Q: The target is a HEPN domain-containing protein from Oxalobacteraceae: MQSHYETYKGWSVSVQVSAHLSCIDIDRELPDYMPRVYVTEHFPGGFRDREVIDGHSYPTTEACIAHGLQTAREYIDRQTGEKKPTKH

The starting binder is a nanobody, numbered sequentially: QVQLQESGGGLVQAGGSLRLSCAASGYTISNKPMGWYRQAPGKEREFVAAILRFGFIHYADSVKGRFTISRDNAKNTVYLQMNSLKPEDTAVYYCAALEGVDSDYQYWGQGTQVTVSS

In silico complex, binder last:
């Protein structure tokens, strides 16, 4: 199954494509791809894990990954942009 | 109840190798973030390595290329293979697991001592 990893602003971003067939499609070989997205914040006293929900499906694995990554980065930006970073 | 049990620590000469194990009970490690941390005397605990969902792995810069994290889902165990050990790697090594997604609570093992002598 196609998947992607990167670090973004010190967070780990993990995306995996999940494929399934639409139950309403008569053309049974049309996969819908949905991203499973997790972001992991790392710090000296441990780590925190968050599933980030995209909620959409995409026609290709490449589009699925790209949108999953964008959703993760936007989530991280909201966490770091809405809170002033605490220096430790 | 969740328990993490580290083992495999000991005394080793610089340049040597050790493999640490973290056996989990009451907690299924499959496809969940698991981490190794270490704390040397007089220092703050620091991140060493994590194995994440989908098989992704993240290492601290100081251990890249020398340490390898892995997991065996059938044995519900995480490993840390430590090669090319240096005196600076001397510490108590702790295994950590998250209670769940979005939880701030982490389960910790009791730690295993690694001592690297010159």

A: All structures and binding outcomes here are computer predictions, not measurements.

Q: The first mutant changes binder Phe54 to Leu and Leu98 to Ile. Phe54, in CDR2, lies against target Ser14, Val15, Gln16, Arg36 and Tyr38; Leu98, in CDR3, against target Phe47, Arg48 and Asp49. Is it a worse binder than the reference, currently the starting design?

A: Yes, it is predicted to bind worse. No reliable binding arrangement emerges, and either change could be responsible.

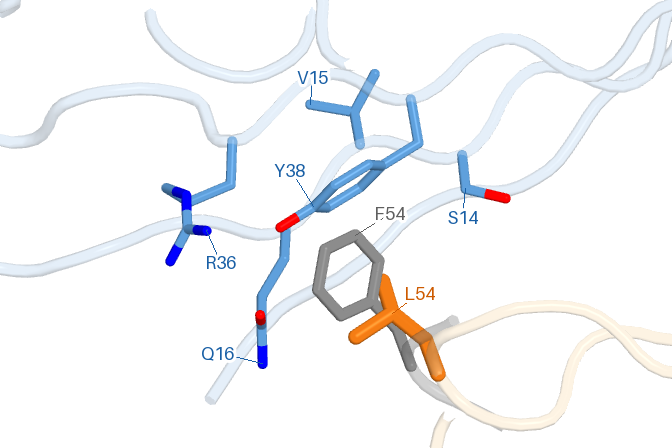
Phe54 to Leu beside target Ser14, Gln16 and Tyr38, with the old side chain gray, the new orange and the target blue. Dashes in these pictures mark polar contacts in a single prediction; the text counts only contacts that most of the models share.

Q: Is binding gained or reduced with Phe56 to Leu plus Leu98 to Phe? Phe56, in CDR2, covers target Ser3, His4, Tyr5 and Ser14.

A: Greatly reduced in the prediction, with no settled placement. Losing a ring at 56 or crowding position 98 might explain it.

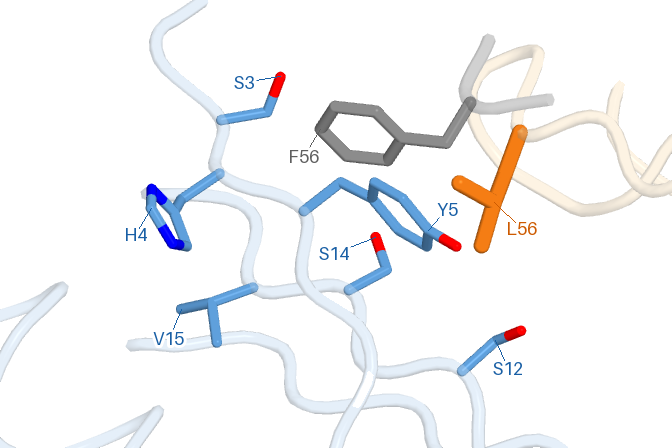
Phe56 to Leu near target Ser3, His4, Tyr5 and Ser14.

Q: Does Leu98 to Met alone, beside target Phe47 through Asp49, loosen the binder's hold?

A: No, the predicted hold is about the same. Methionine keeps target Phe47 and Arg48 but leaves Asp49, suggesting that this packing is dispensable. The reference stays.

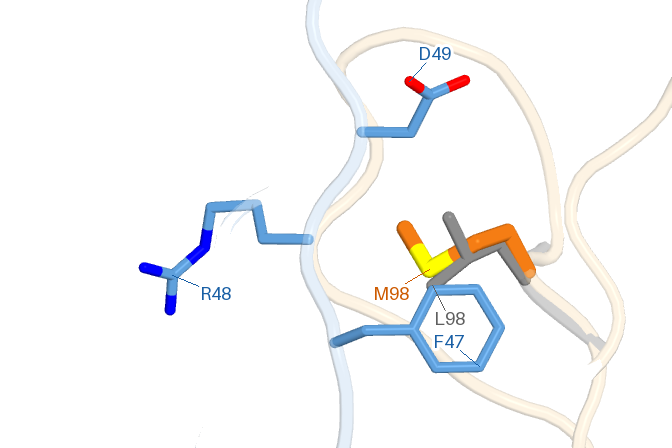
Leu98 to Met near target Phe47, Arg48 and Asp49.

Q: In CDR2, His58 hydrogen-bonds to target Tyr5 and touches His42; in CDR3, Val101 meets target Tyr38, Arg50 and Glu51. Is the binder worse after His58 to Glu and Val101 to Lys?

A: No, it is predicted to bind better and becomes the reference. Glu58 hydrogen-bonds to target Tyr5, Ser12 and His42, whose side chains can all donate to a carboxylate. Lys101 has no lasting contact, and binder Asp102 loses its bonds to target Asp49 and Arg50. The glutamate's network plausibly outweighs those losses, though neither change is tested alone.

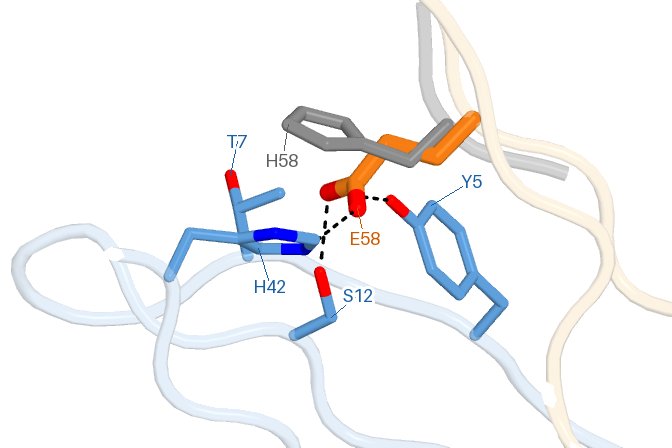
His58 to Glu near target Tyr5, Ser12 and His42.

Q: Is binding gained or reduced with Phe54 to Tyr and Ser103 to Asn? Phe54 rests on the target strands around Gln16 and Tyr38, while Ser103, in CDR3, grazes target Arg48 and Asp49.

A: Sharply reduced, by prediction, with no dependable pose. The added hydroxyl may fit poorly, but Asn103 could also contribute.

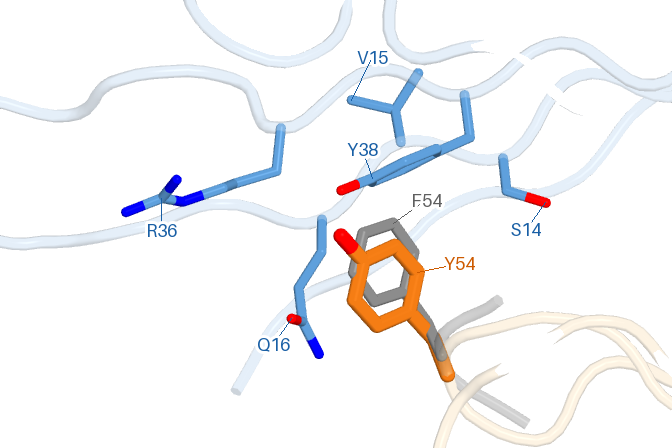
Phe54 to Tyr near target Ser14, Gln16, Arg36 and Tyr38.

Q: Does Leu98 to Ser, replacing the side chain lying along target Phe47 through Asp49, weaken the hold?

A: No, the predicted hold becomes firmer, making this the reference. Ser98 still touches target Phe47 and hydrogen-bonds to the backbone of Asp49. A small polar group probably suits this exposed strand edge better than leucine does.

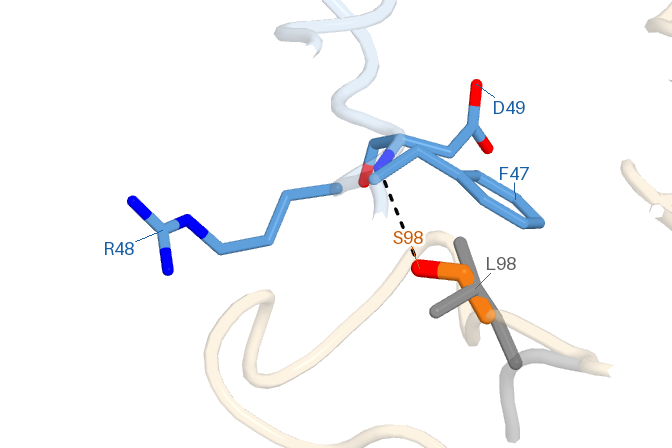
Leu98 to Ser near target Phe47, Arg48 and Asp49.

Q: Is the binder worse after Phe54 to Leu alone, on the target patch spanning Ser14 to Gln16, Arg36 and Tyr38?

A: Yes, it is predicted to bind far worse. Leucine keeps target Ser14, Gln16 and Tyr38 but misses Val15 and Arg36. Binder Leu52 picks up target Thr40, while Ser98 loses its hydrogen bond. Being hydrophobic seems insufficient here without the broad, flat ring.

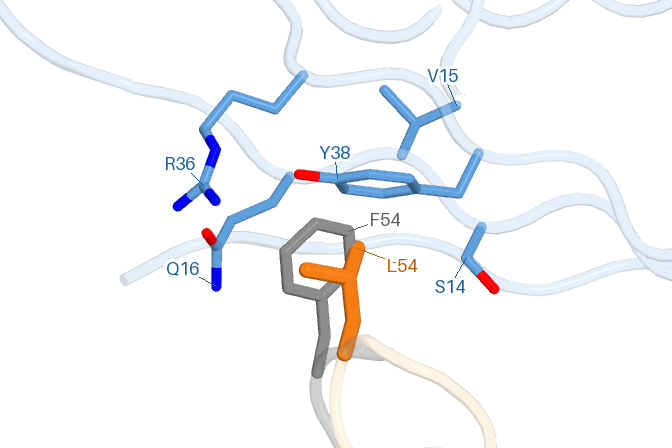
Phe54 to Leu near target Val15, Gln16, Arg36 and Tyr38.

Q: Pro33, in CDR1, touches target Phe47 and Asp49. Is binding gained or reduced with Pro33 to Lys and Phe54 to Glu?

A: Heavily reduced in the model, which finds no convincing pose. Both changes put charges into packed sites, where shedding water may be costly.

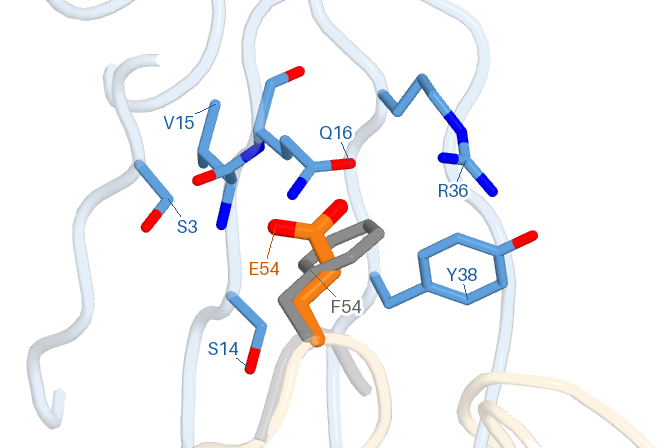
Phe54 to Glu, overlaid on the earlier pose, near target Gln16, Arg36 and Tyr38.

Q: Does Phe54 to Asn, again at the target's Gln16 and Tyr38 patch, weaken the hold?

A: Yes, the predicted hold is much reduced, and the placement is uncertain. A short amide presumably cannot cover what the ring does.

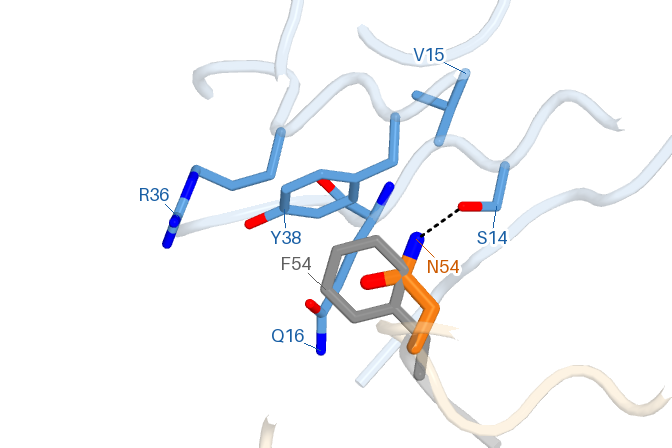
Phe54 to Asn near target Ser14, Gln16 and Tyr38.

Q: Glu58 bonds to target Tyr5, Ser12 and His42. Gln106, in CDR3, touches target Gly46 and Phe47 and hydrogen-bonds to the latter's backbone. Is the binder worse after Glu58 to Asp and Gln106 to Asp?

A: Yes, far worse by prediction, with no trustworthy pose. Asp58 may be too short to reach its partners, or the charge at 106 may be unwelcome.

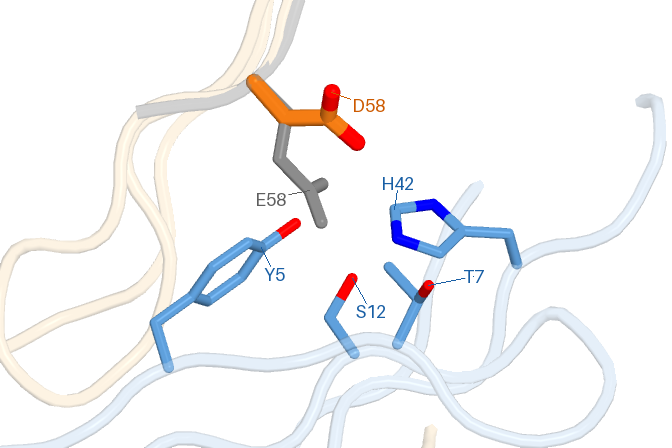
Glu58 to Asp, overlaid on the earlier pose, near target Tyr5, Ser12 and His42.

Q: Is binding gained or reduced with Arg53 to Val and Ser98 to His? Arg53, in CDR2, leans on target Tyr38 and forms a salt bridge with Asp49, whose backbone Ser98 bonds to.

A: Predicted binding is greatly reduced. Val53 keeps target Tyr38 but cannot form the salt bridge, while His98 retains the backbone bond and adds packing on target Arg48 and Asp49. The lost charge pair is a likely cause, although histidine's bulk may also matter.

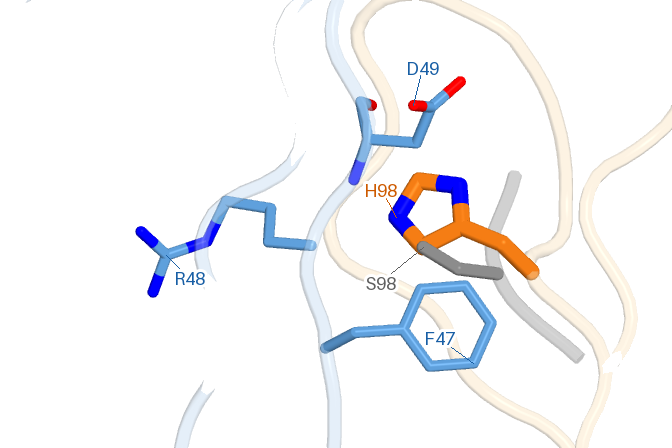
Ser98 to His near target Phe47, Arg48 and Asp49.

Q: Leu52, in CDR2, only brushes target Tyr5, Ser12, Ser14 and Thr40. Does Leu52 to Ala with Phe54 to Leu loosen the hold?

A: Yes, severely in the prediction, leaving no clear pose. Leu54 alone already does comparable modelled damage, so this says little about Ala52.

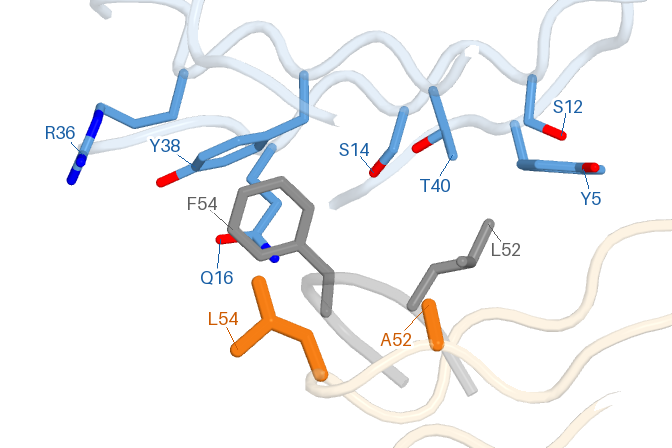
Phe54 to Leu and Leu52 to Ala near target Tyr5, Ser14, Tyr38 and Thr40.

Q: Is the binder worse after Pro33 to Phe, beside target Phe47 and Asp49, and Phe54 to Gln, beside target Gln16 and Tyr38?

A: Yes, it is expected to bind far worse. Phe33 additionally reaches target Thr40 and His42, and Gln54 hydrogen-bonds to the backbone of target Arg36. However, packing on target Val15 and Arg36 disappears, as does binder Ser98's bond. The new contacts probably cannot make up for the ring at 54.

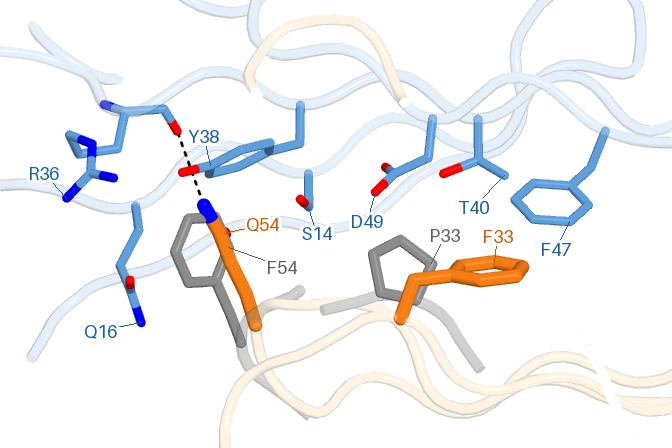
Phe54 to Gln and Pro33 to Phe near target Gln16, Arg36, Thr40 and Phe47.

Q: Is binding gained or reduced with Gln106 to Leu, which replaces a hydrogen-bond partner of target Phe47's backbone?

A: Neither; predicted binding is essentially unchanged, and the reference stays. Leucine still lies against target Gly46 and Phe47. The bonds from both 106 and Ser98 vanish, so neither looks essential.

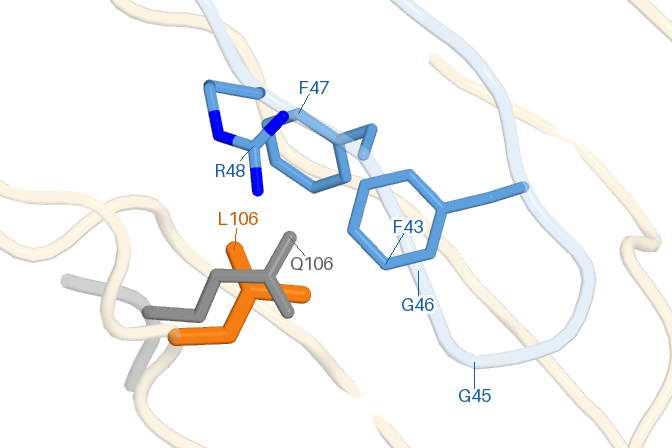
Gln106 to Leu near target Gly46 and Phe47.

Q: Ala96, in CDR3, barely reaches target Phe47, which Ser98 also touches. Does Ala96 to Leu with Ser98 to Asp reduce the hold?

A: No, the modelled hold is about the same, so neither is kept. Leu96 meets target Gly46 and Phe47, and Asp98 preserves serine's contacts. Binder Gln106 slips off target Gly46, so packing may simply be traded.

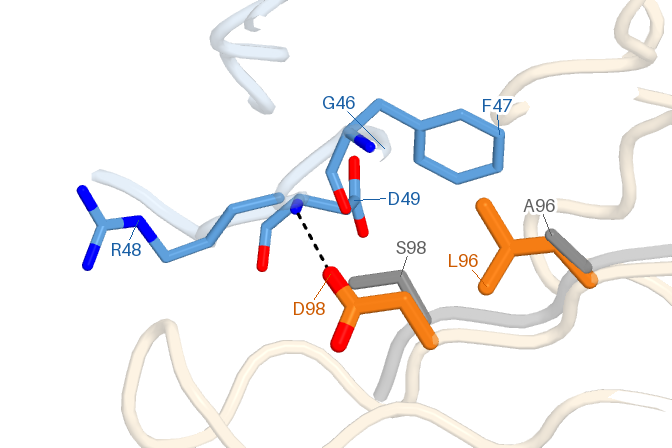
Ser98 to Asp and Ala96 to Leu near target Gly46, Phe47 and Asp49.

Q: Gly35, in CDR1, grazes target Phe47, and Asp104, in CDR3, currently forms a salt bridge with target Arg50. Is the binder worse after Gly35 to Asn and Asp104 to Asn?

A: Yes, it is predicted to bind worse. Asn35 presses against target Phe47, Asn104 hydrogen-bonds to target Arg48 instead, and Ser98's bond goes. Losing the charge pair or crowding target Phe47 could be responsible.

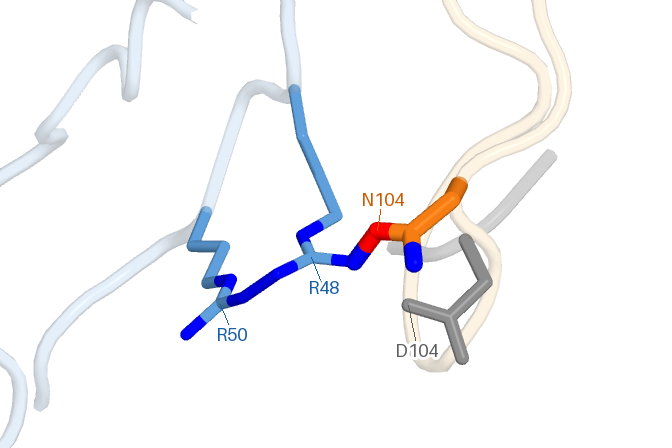
Asp104 to Asn near target Arg48 and Arg50.

Q: Is binding gained or reduced with Phe54 to Ser, over the target strands carrying Gln16 and Tyr38?

A: Greatly reduced in the prediction, with no credible pose. Serine probably leaves most of that patch uncovered.

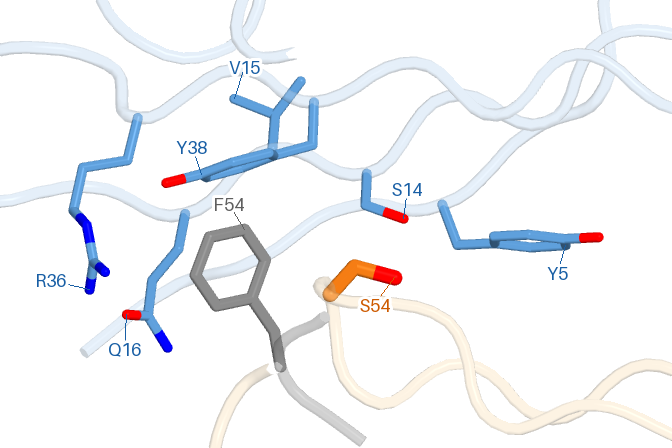
Phe54 to Ser, overlaid on the earlier pose, near target Ser14, Gln16 and Tyr38.

Q: Does Pro33 to Leu with Ile57 to Thr weaken the hold? Pro33 touches target Phe47 and Asp49; Ile57, in CDR2, makes no consistent contact.

A: No, the predicted hold becomes firmer, and this becomes the reference. Leu33 also reaches target Thr40 and Arg48, while Thr57 stays clear. Binder Tyr37 gains a backbone hydrogen bond to target Phe47, binder Ala50 meets that residue too, and the binder's own Phe47 touches target His42. Ser98's bond and binder Trp108's contact with target Gly45 disappear. Leucine plausibly fills space that proline leaves, though Thr57 could help indirectly.

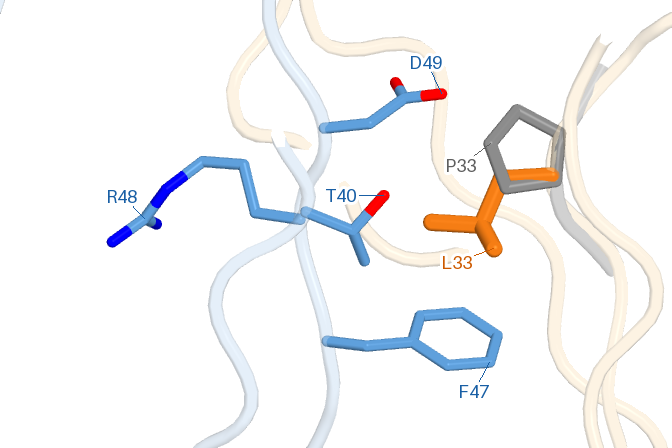
Pro33 to Leu near target Thr40, Phe47, Arg48 and Asp49.

Q: Which design is best overall?

A: That last mutant, carrying Leu33, Thr57, Glu58, Ser98 and Lys101. It has a confidently modelled interface and is predicted to bind far better than the start: QVQLQESGGGLVQAGGSLRLSCAASGYTISNKLMGWYRQAPGKEREFVAAILRFGFTEYADSVKGRFTISRDNAKNTVYLQMNSLKPEDTAVYYCAASEGKDSDYQYWGQGTQVTVSS

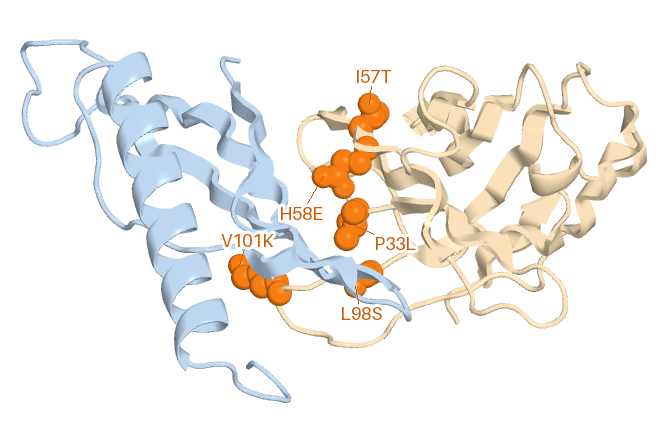
The final complex, with the target pale blue, the binder pale orange and changed side chains as orange spheres.

Q: What does this target want from a binder?

A: The predictions favor Phe54 most clearly, spread across the target strands from Ser14 to Tyr38. Every mutant replacing it fares worse, including Leu, Asn and Ser alone.

Around target Phe47, they favor a small polar residue at binder 98, with framework Tyr37 bonding to the target's backbone. Position 106 accepts glutamine or leucine.

On evidence from paired changes, they also favor leucine at 33, glutamate at 58 facing target Tyr5, Ser12 and His42, phenylalanine at 56 against target Tyr5, and arginine at 53 opposite target Asp49. Avoid losing the ring at 54, and be wary of shortening Glu58, neutralizing Arg53 or Asp104, or putting a ring at 98.